User: Which surface of the target, an Actinomycetes 4a-hydroxytetrahydrobiopterin dehydratase, does this antibody Fv cover?

Target: MSSAAPLSHEVIDAALADSPWVRDGDVMTLTKTCGSFPESLGFVVAVGAIAESLDHHPDIAIAYTKVTLRVSTHDAGALTEKDLELAARVDKLA

Starting Fv: VH: DVQLVESGGGLVQPGGSLRLSCTVSGITISNVLITWVRQAPGKGLEYIGYILGKGTTGYADSVKGRFTISKDTSKNTVYLQMNSLRAEDTAVYYCARTRVLYVILDLWGQGTLVTVSS VL: DIQMTQSPSTLSASVGDRVTITCQSSQNLTLFKSPSWYQQKPGKAPKLLIYWADDLESGVPSRFSGSGSGTEFTLTISSLQPDDFATYYCAGGPNILRTTFGQGTKLEIK

Predicted structure:
């Protein structure tokens, strides 16, 4: 496991211009409202598989059909390419 | 439609300087990443450097210290200032729009030729 | 920096043939660092075909496909058309802002 270098907020914002993820400080957040509770659980399982394959895990919250993902790179104290890679793979699920 | 058009190429002697322009239409450059790529005659593509919408730049080692990328948002134009030119800098120079999350250059200009020769 | 090595350097083929071009990276590449593929015809700028190793860019014919993971990636053209004779480049980067191109593969009519 190698640590990733911090990315500036300018770089993160440039990447997220093409993505539904939003940045707040050193956290990236995605909120998705699914069509049903089973669909929201299915989405969470798919995100979990991506996170495990990357060894990089978001915080996940489910409120009925609303799923909230929050990710940052704790050992860097910043956002990194690991956060963007998770976001890109999650975006591809849609 | 979004278009990128390079200009400013020409013949220059070794040690000389030249400024290339990349004029963008259809979008504002304040929100895009522009990358310069060159291609020596009969050779492959070589990354040169980039400029982010807010002005942060990066460069390939082969040109670092000699080339500078800047922009003028009022003219919607990115510049490549090339100093201390060498024969190996002879190439067609392209500017391209970069989509950062996808790590791609999805729109390219037509290129402008720079020839460095005595 | 990483190295992107394409093979073959030149490929001769006929209309209707299936061809495969290989790109090998010096480092393991992950999703958004995974190679993109570009087509270039003489006197023209490169055109994006594939991104993230296997996603087809909009407007690109479905006969083009990409595959691979890790350090080995391929571009396949399932049935060559006259318009496909060109030079092909893979590209990837050590990070999201910097791109390294392969040396190119010239696809010529046999």
């Amino acid at each position: 496991m190698s640590s990733a270098a911090p990315l500036s907020h300018e770089v993160i914002d440039a990447a997220l211009a093409d993505s539904p993820w939003v940045r707040d400080g050193d956290v990236m957040t995605l909120t998705k409202t699914c069509g049903s509770f089973p669909e929201s659980l299915g989405f969470v399982v798919a995100v979990g598989a991506i996170a495990e394959s990357l060894d990089h895990h978001p915080d996940i919250a489910i409120a009925y059909t609303k799923v909230t993902l929050r990710v940052s790179t704790h050992d860097a104290g910043a956002l990194t390419e690991k956060d963007l890679e998770l976001a890109a793979r999650v975006d591809k699920l849609a | 439609d979004v278009q990128l058009v390079e200009s400013g190429g020409g013949l220059v002697q070794p040690g000389g300087s030249l400024r290339l322009s990349c004029t963008v239409s259809g979008i504002t450059i304040s929100n895009v990443l522009i990358t310069w790529v060159r291609q020596a005659p009969g050779k492959g593509l070589e990354y040169i450097g980039y400029i982010l919408g807010k002005g942060t730049t990066g460069y390939a080692d082969s040109v670092k210290g000699r080339f500078t990328i800047s922009k003028d948002t009022s003219k919607n134009t990115v510049y490549l200032q090339m100093n201390s030119l060498r024969a190996e800098d002879t190439a067609v120079y392209y500017c391209a729009r970069t989509r950062v999350l996808y790590v791609i250059l999805d729109l390219w200009g037509q290129g402008t030729l720079v020839t460095v020769s005595s | 920096d990483i190295q992107m090595t394409q093979s073959p350097s030149t490929l001769s083929a006929s209309v209707g043939d299936r061809v495969t071009i290989t790109c090998q990276s010096s480092q393991n590449l992950t999703l958004f660092k995974s190679p993109s593929w570009y087509q270039q015809k003489p006197g023209k700028a490169p055109k994006l075909l594939i991104y993230w190793a296997d996603d087809l860019e909009s407007g690109v014919p479905s006969r083009f496909s990409g595959s691979g993971s890790g350090t080995e990636f391929t571009l396949t053209i399932s049935s060559l058309q006259p318009d496909d004779f060109a030079t092909y480049y893979c590209a990837g980067g050590p990070n999201i802002l910097r791109t390294t191109f392969g040396q190119g593969t010239k696809l010529e009519i046999k």

Reply: It covers two helical stretches, around E10 to D18 and E81 to K92, where charged side chains surround small hydrophobic ones. All structures and binding effects here are computed, so they may be mistaken. Numbering is sequential along each chain, and residues without a VH or VL label are the target's.

User: The first step makes VH K54S and T56N, where both residues hydrogen-bond to E10, with VL F32Y and K33F. VL F32 lies against E81, L84 and E85, and VL K33 salt-bridges E81. Is this tolerated without loss of predicted affinity?

Reply: Yes, it even improves, and this becomes the parent sequence. Both VH replacements hydrogen-bond to E10, VL Y32 keeps the same neighbours, and VL F33 rests against E81. That salt bridge seems dispensable, though no single edit can take the credit.

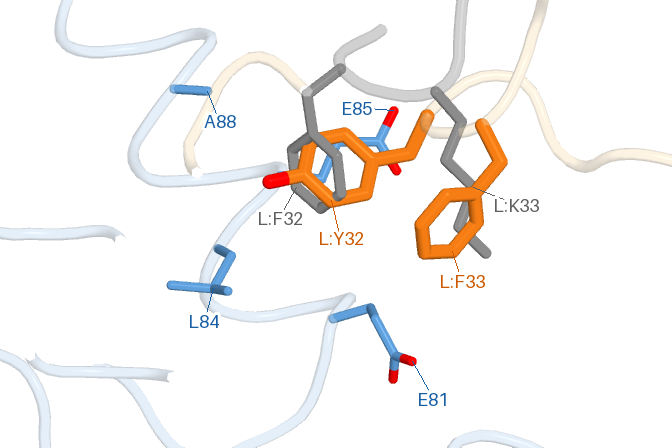
VL F32Y and K33F beside E81, L84 and E85, with old side chains gray, new ones orange and target residues blue. Only one of the repeated predictions is pictured each time, with dashes for its possible hydrogen bonds; the text counts only contacts that most of the models share.

User: Next come VL L31Y, Y32F and F33L. The leucine touches R89, and the two rings cover E81, L84 and E85. Does the modelled binder become less sticky?

Reply: Yes, much less. VL Y31 adds E85 and VL F32 keeps the tyrosine's contacts, but VL L33 only grazes E81 and VL W52 leaves K92. Losing the ring at VL 33 may contribute.

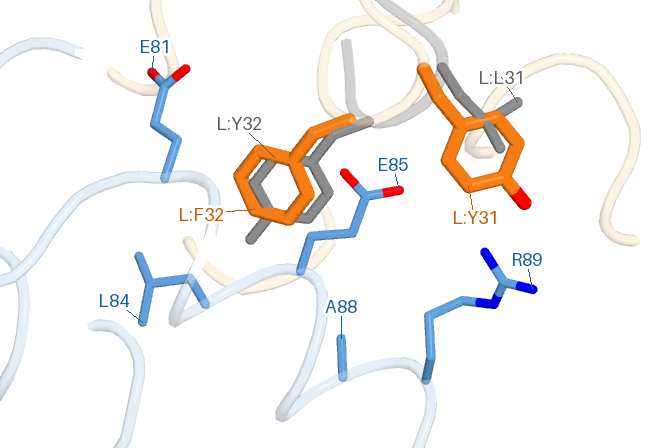
VL Y32F and L31Y near E81, L84, E85 and R89.

User: VL L31F and Y32D revisit those contacts, while VL Y51V replaces a framework hydrogen bond donor to K92. What is predicted?

Reply: Decline, and a steep one. No reliable binding mode emerges, so any reason is conjecture, but aspartate would bring negative charge between E81 and E85.

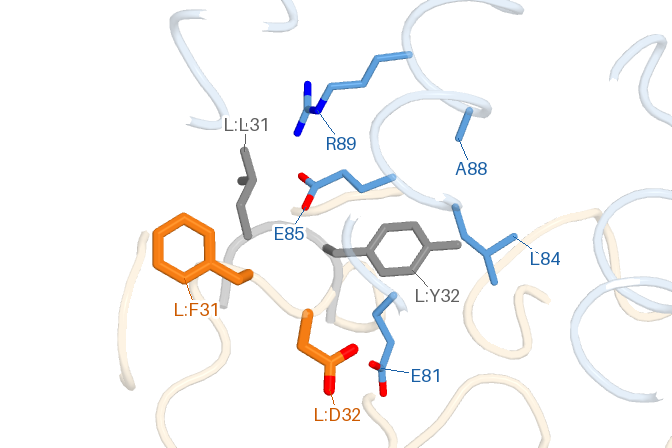
VL L31F and Y32D near E81, E85 and R89, with the variant laid onto the earlier pose.

User: VH N56 bonds to E10, VL Y32 covers L84 and its neighbours, and VL I96 brushes V11 and L84. Are VH N56Y, VL Y32V and VL I96L tolerated?

Reply: No, predicted affinity falls sharply, again without a dependable pose. Valine may be too small to stand in for the ring.

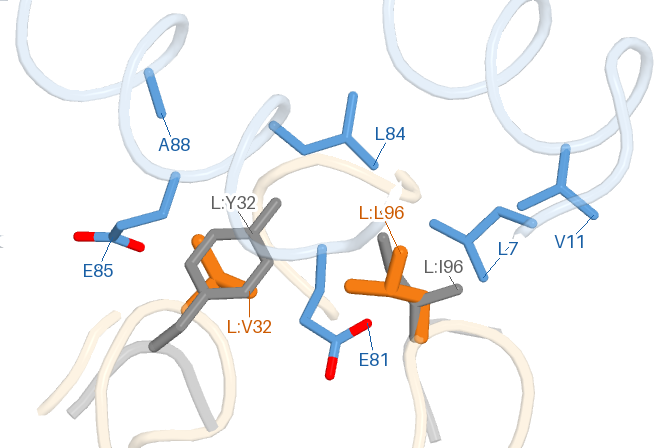
VL Y32V and I96L near L7, V11, L84 and E85.

User: Now VL I96L comes with VH V32R and VL P94S, at two positions lacking steady contact. Is the binder expected to be less sticky?

Reply: No, stickier, and all three edits join the parent sequence. VH R32 salt-bridges D18 and touches A17, VL L96 reaches L7, and VL S94 stays clear. The new charge pair and hydrophobic contact plausibly both help.

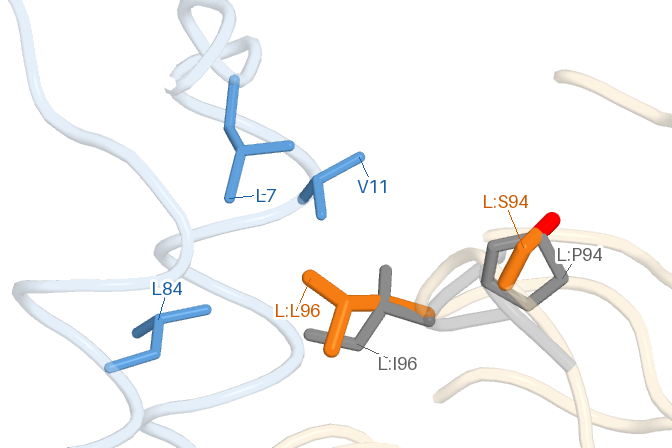
VL I96L and P94S near L7, V11 and L84.

User: VH L52V shortens a side chain touching E10, while VL Y32T and F33L replace the rings over E81, L84 and E85. What is the predicted consequence?

Reply: A large decline. VL T32 hydrogen-bonds to E85 but loses E81 and L84, VL L33 disengages, and VH V52 scarcely reaches E10. VH Y102 and VL Y51 also release K92. New hydrogen bonds apparently cannot replace the lost surface.

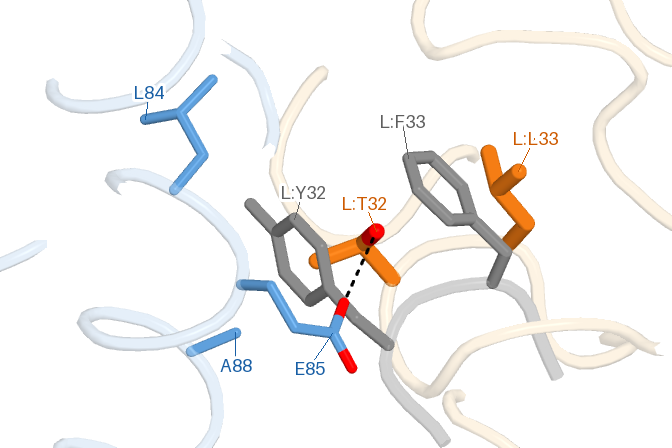
VL Y32T and F33L near L84, E85 and A88, with the old binder laid onto the new pose.

User: VH T28 has no steady contact, VH G55 skims E10, and VH V100 sits on A14 and A15. Does predicted affinity survive VH T28S, G55R and V100I?

Reply: Yes, and it rises, giving a new parent sequence. VH I100 keeps both alanines, while the other two make no lasting contact. VH N31 gains A14 and the D13 backbone, and VH L52 gains V11, although VH S54 leaves E10. The loops may settle more snugly on this helix.

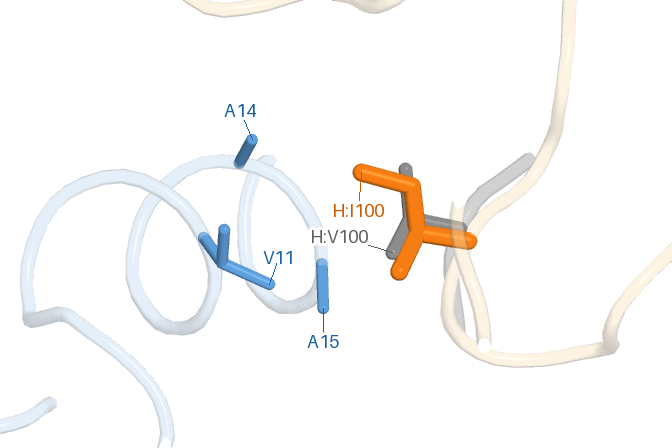
VH V100I beside V11, A14 and A15.

User: VH R99 hardly meets D18, VH I104 has no steady partner, and VL L31 touches R89. Do VH R99D, VH I104K and VL L31E reduce modelled stickiness?

Reply: No, it is about equal, so the parent sequence stays. VL E31 salt-bridges R89 but sits near the like-charged E85, effects that may cancel. Neither VH replacement engages, and VH R97 pairs with D18.

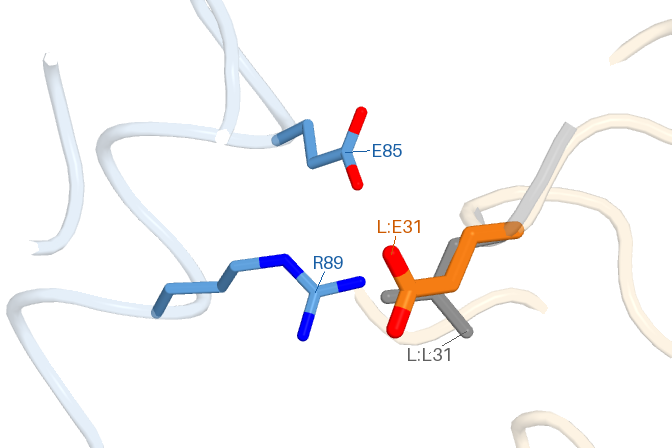
VL L31E beside E85 and R89.

User: VH Y102 rests on A88 and K92, VL L31 on R89, and VL Y32 on E81, L84 and E85. What is predicted for VH Y102Q with VL L31I and Y32W?

Reply: A severe decline. VL W32 keeps those contacts, but VH Q102 loses both partners, VL I31 nearly loses R89, and VL Y51 no longer bonds to K92. Uncovering A88 and K92 is a plausible cost.

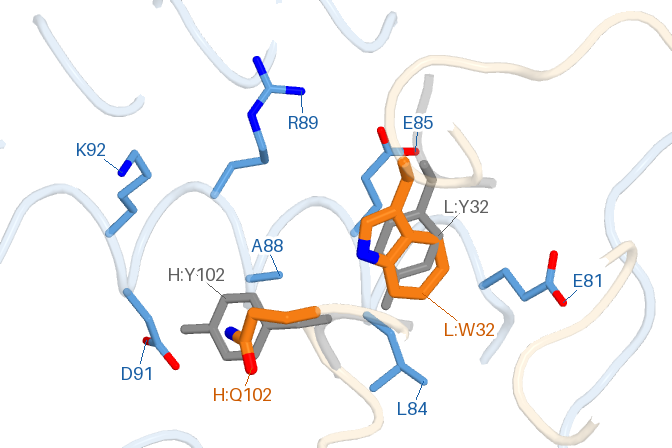
VL Y32W and VH Y102Q near L84, E85, A88 and K92.

User: Is VH Y102F tolerated, together with VH N56D at the E10 hydrogen bond and VH R99D at the faint D18 contact?

Reply: Yes, predicted affinity is essentially unchanged, and the parent sequence stands. VH F102 still covers A88 and K92, suggesting the ring matters more than its hydroxyl. Neither aspartate holds the target, and VH R97 again pairs with D18.

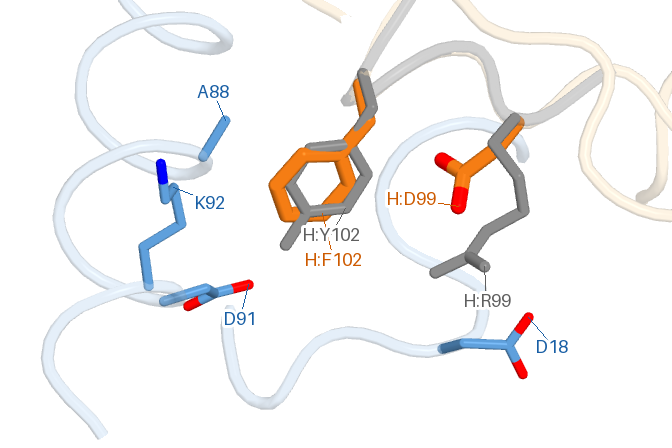
VH Y102F and R99D near D18, A88 and K92.

User: VH G53 grazes E10, VL W52 spans A88, R89 and K92, and VL D55 salt-bridges K92. Do VH G53K, VL W52D and VL D55Y make the modelled binder less sticky?

Reply: Yes, far less. VH K53 engages E10, VL D52 salt-bridges R89 and K92, and VL Y55 leans on K92. Those charge pairs probably cannot replace the tryptophan's broad face, and VH L52 also loses V11 and A14.

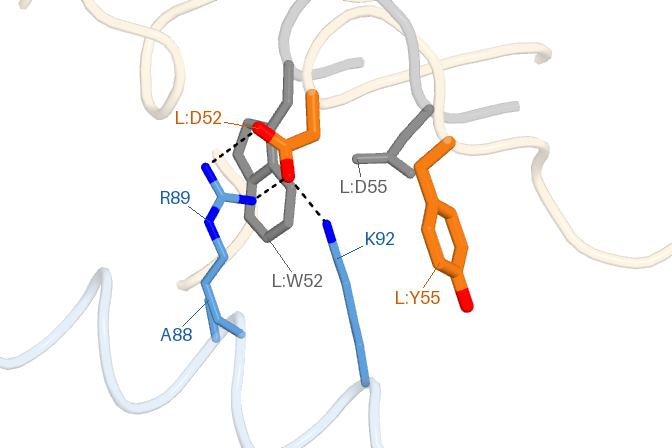
VL W52D and D55Y beside A88, R89 and K92.

User: VH R32V and I100V restore the starting residues opposite D18 and the A14–A15 pair. With them come VH Y102F, over A88 and K92, and VL L31I, at R89. What is the forecast?

Reply: A major decline, with no trustworthy pose to explain it. Removing the arginine that pairs with D18 is one suspect.

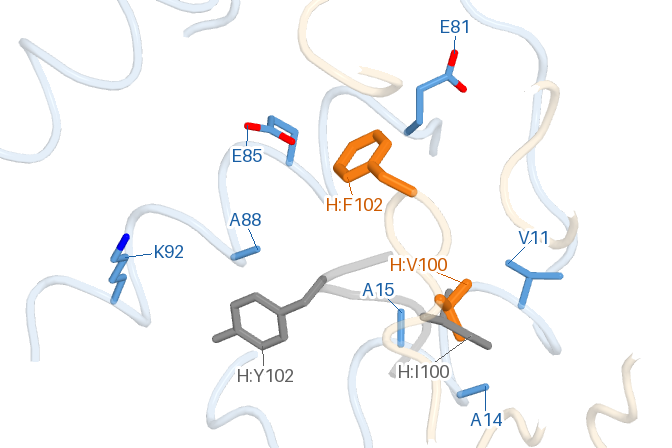
VH I100V and Y102F near A14, A15, A88 and K92.

User: VH N56 holds E10, VH I100 the two alanines, and VL L96 touches L7. Are VH N56R, VH I100Y and VL L96R tolerated?

Reply: No, much predicted affinity is lost. VH Y100 turns to S19 and D91, VH R56 moves to V11, and VL R96 finds no partner. VH L101 loses L84 and A88, so the bulky tyrosine may disturb its neighbour.

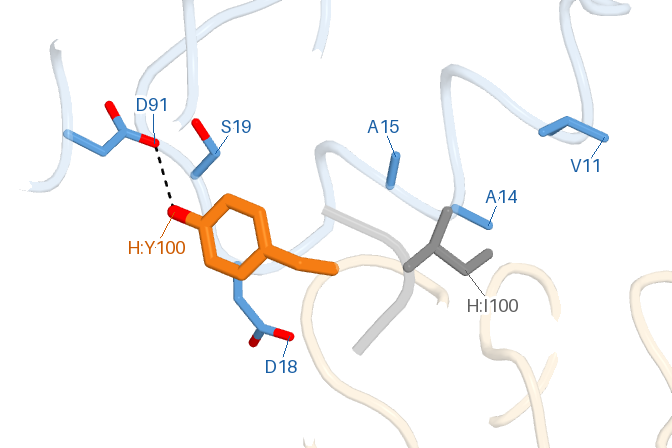
VH I100Y near A14, A15, S19 and D91.

User: VH L52 contacts E10, V11 and A14, VH L101 contacts A15, L84 and A88, and VL L31 meets R89. Do VH L52Y, VH L101M and VL L31I lower expected stickiness?

Reply: Yes, plainly. VH M101 adds S19 and A87, but VH Y52 loses A14, VH N31 releases D13 and A14, and VL I31 hardly reaches R89. The longer methionine apparently cannot offset those losses.

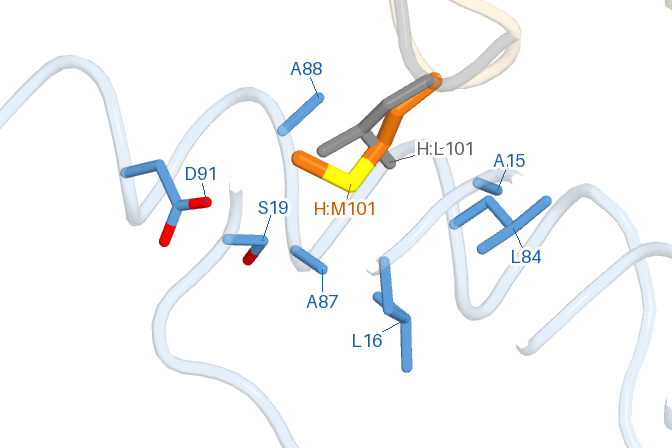
VH L101M among A15, S19, L84, A87 and A88.

User: Take VH Y102F, over A88 and K92, with VL L31E at R89, VL F33L at E81, and VL G93P, where there is no steady contact. What is the predicted effect?

Reply: A large decline. VH F102 shifts to E85, VH L101 loses A15 and A88, and VL E31 no longer meets R89, while VL L33 and P93 stay off the target. The first two edits appear earlier in neutral steps, so suspicion falls on the other two.

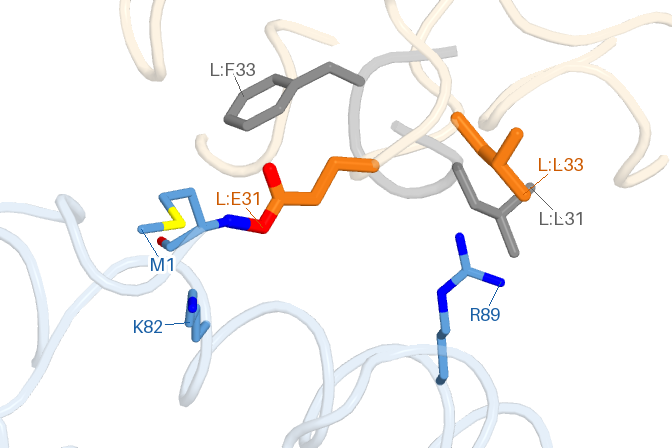
VL L31E and F33L with M1, K82 and R89, the old binder laid onto the new pose.

User: Which design comes out best?

Reply: The parent sequence from the seventh step, predicted to bind far better than the start, with a confidently modelled interface. It carries VH T28S, V32R, K54S, G55R, T56N and V100I, and VL F32Y, K33F, P94S and I96L.

Final Fv: VH: DVQLVESGGGLVQPGGSLRLSCTVSGISISNRLITWVRQAPGKGLEYIGYILGSRNTGYADSVKGRFTISKDTSKNTVYLQMNSLRAEDTAVYYCARTRILYVILDLWGQGTLVTVSS VL: DIQMTQSPSTLSASVGDRVTITCQSSQNLTLYFSPSWYQQKPGKAPKLLIYWADDLESGVPSRFSGSGSGTEFTLTISSLQPDDFATYYCAGGSNLLRTTFGQGTKLEIK

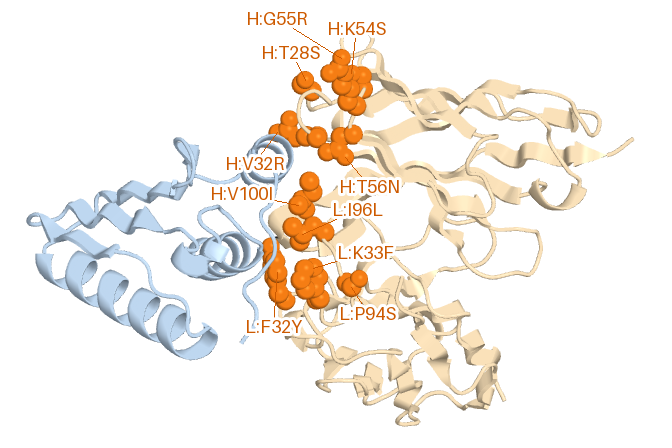
The final complex, with the target pale blue, the binder pale orange and side chains that differ from the start as orange spheres.

User: What does this target want from a binder?

Reply: The predictions favor aliphatic side chains on its hydrophobic patches: VH L52 and I100 around A14, VH L101 bridging A15 to L84 and A88, and VL L96 and L97 at L7 and V11. They favor aromatic rings along the later helix, with VL Y32 and F33 over E81 to E85, and VL W52 and VH Y102 or F102 over A88 and K92. Polar partners complete the site: VH R32 for D18, VH N31 for the D13 backbone, and VL Y51 and D55 for K92.

They disfavor trading those rings for smaller or polar residues, even when new hydrogen bonds or salt bridges form, and crowding VH 100 with tyrosine. Because every step combines edits, these preferences remain inferences.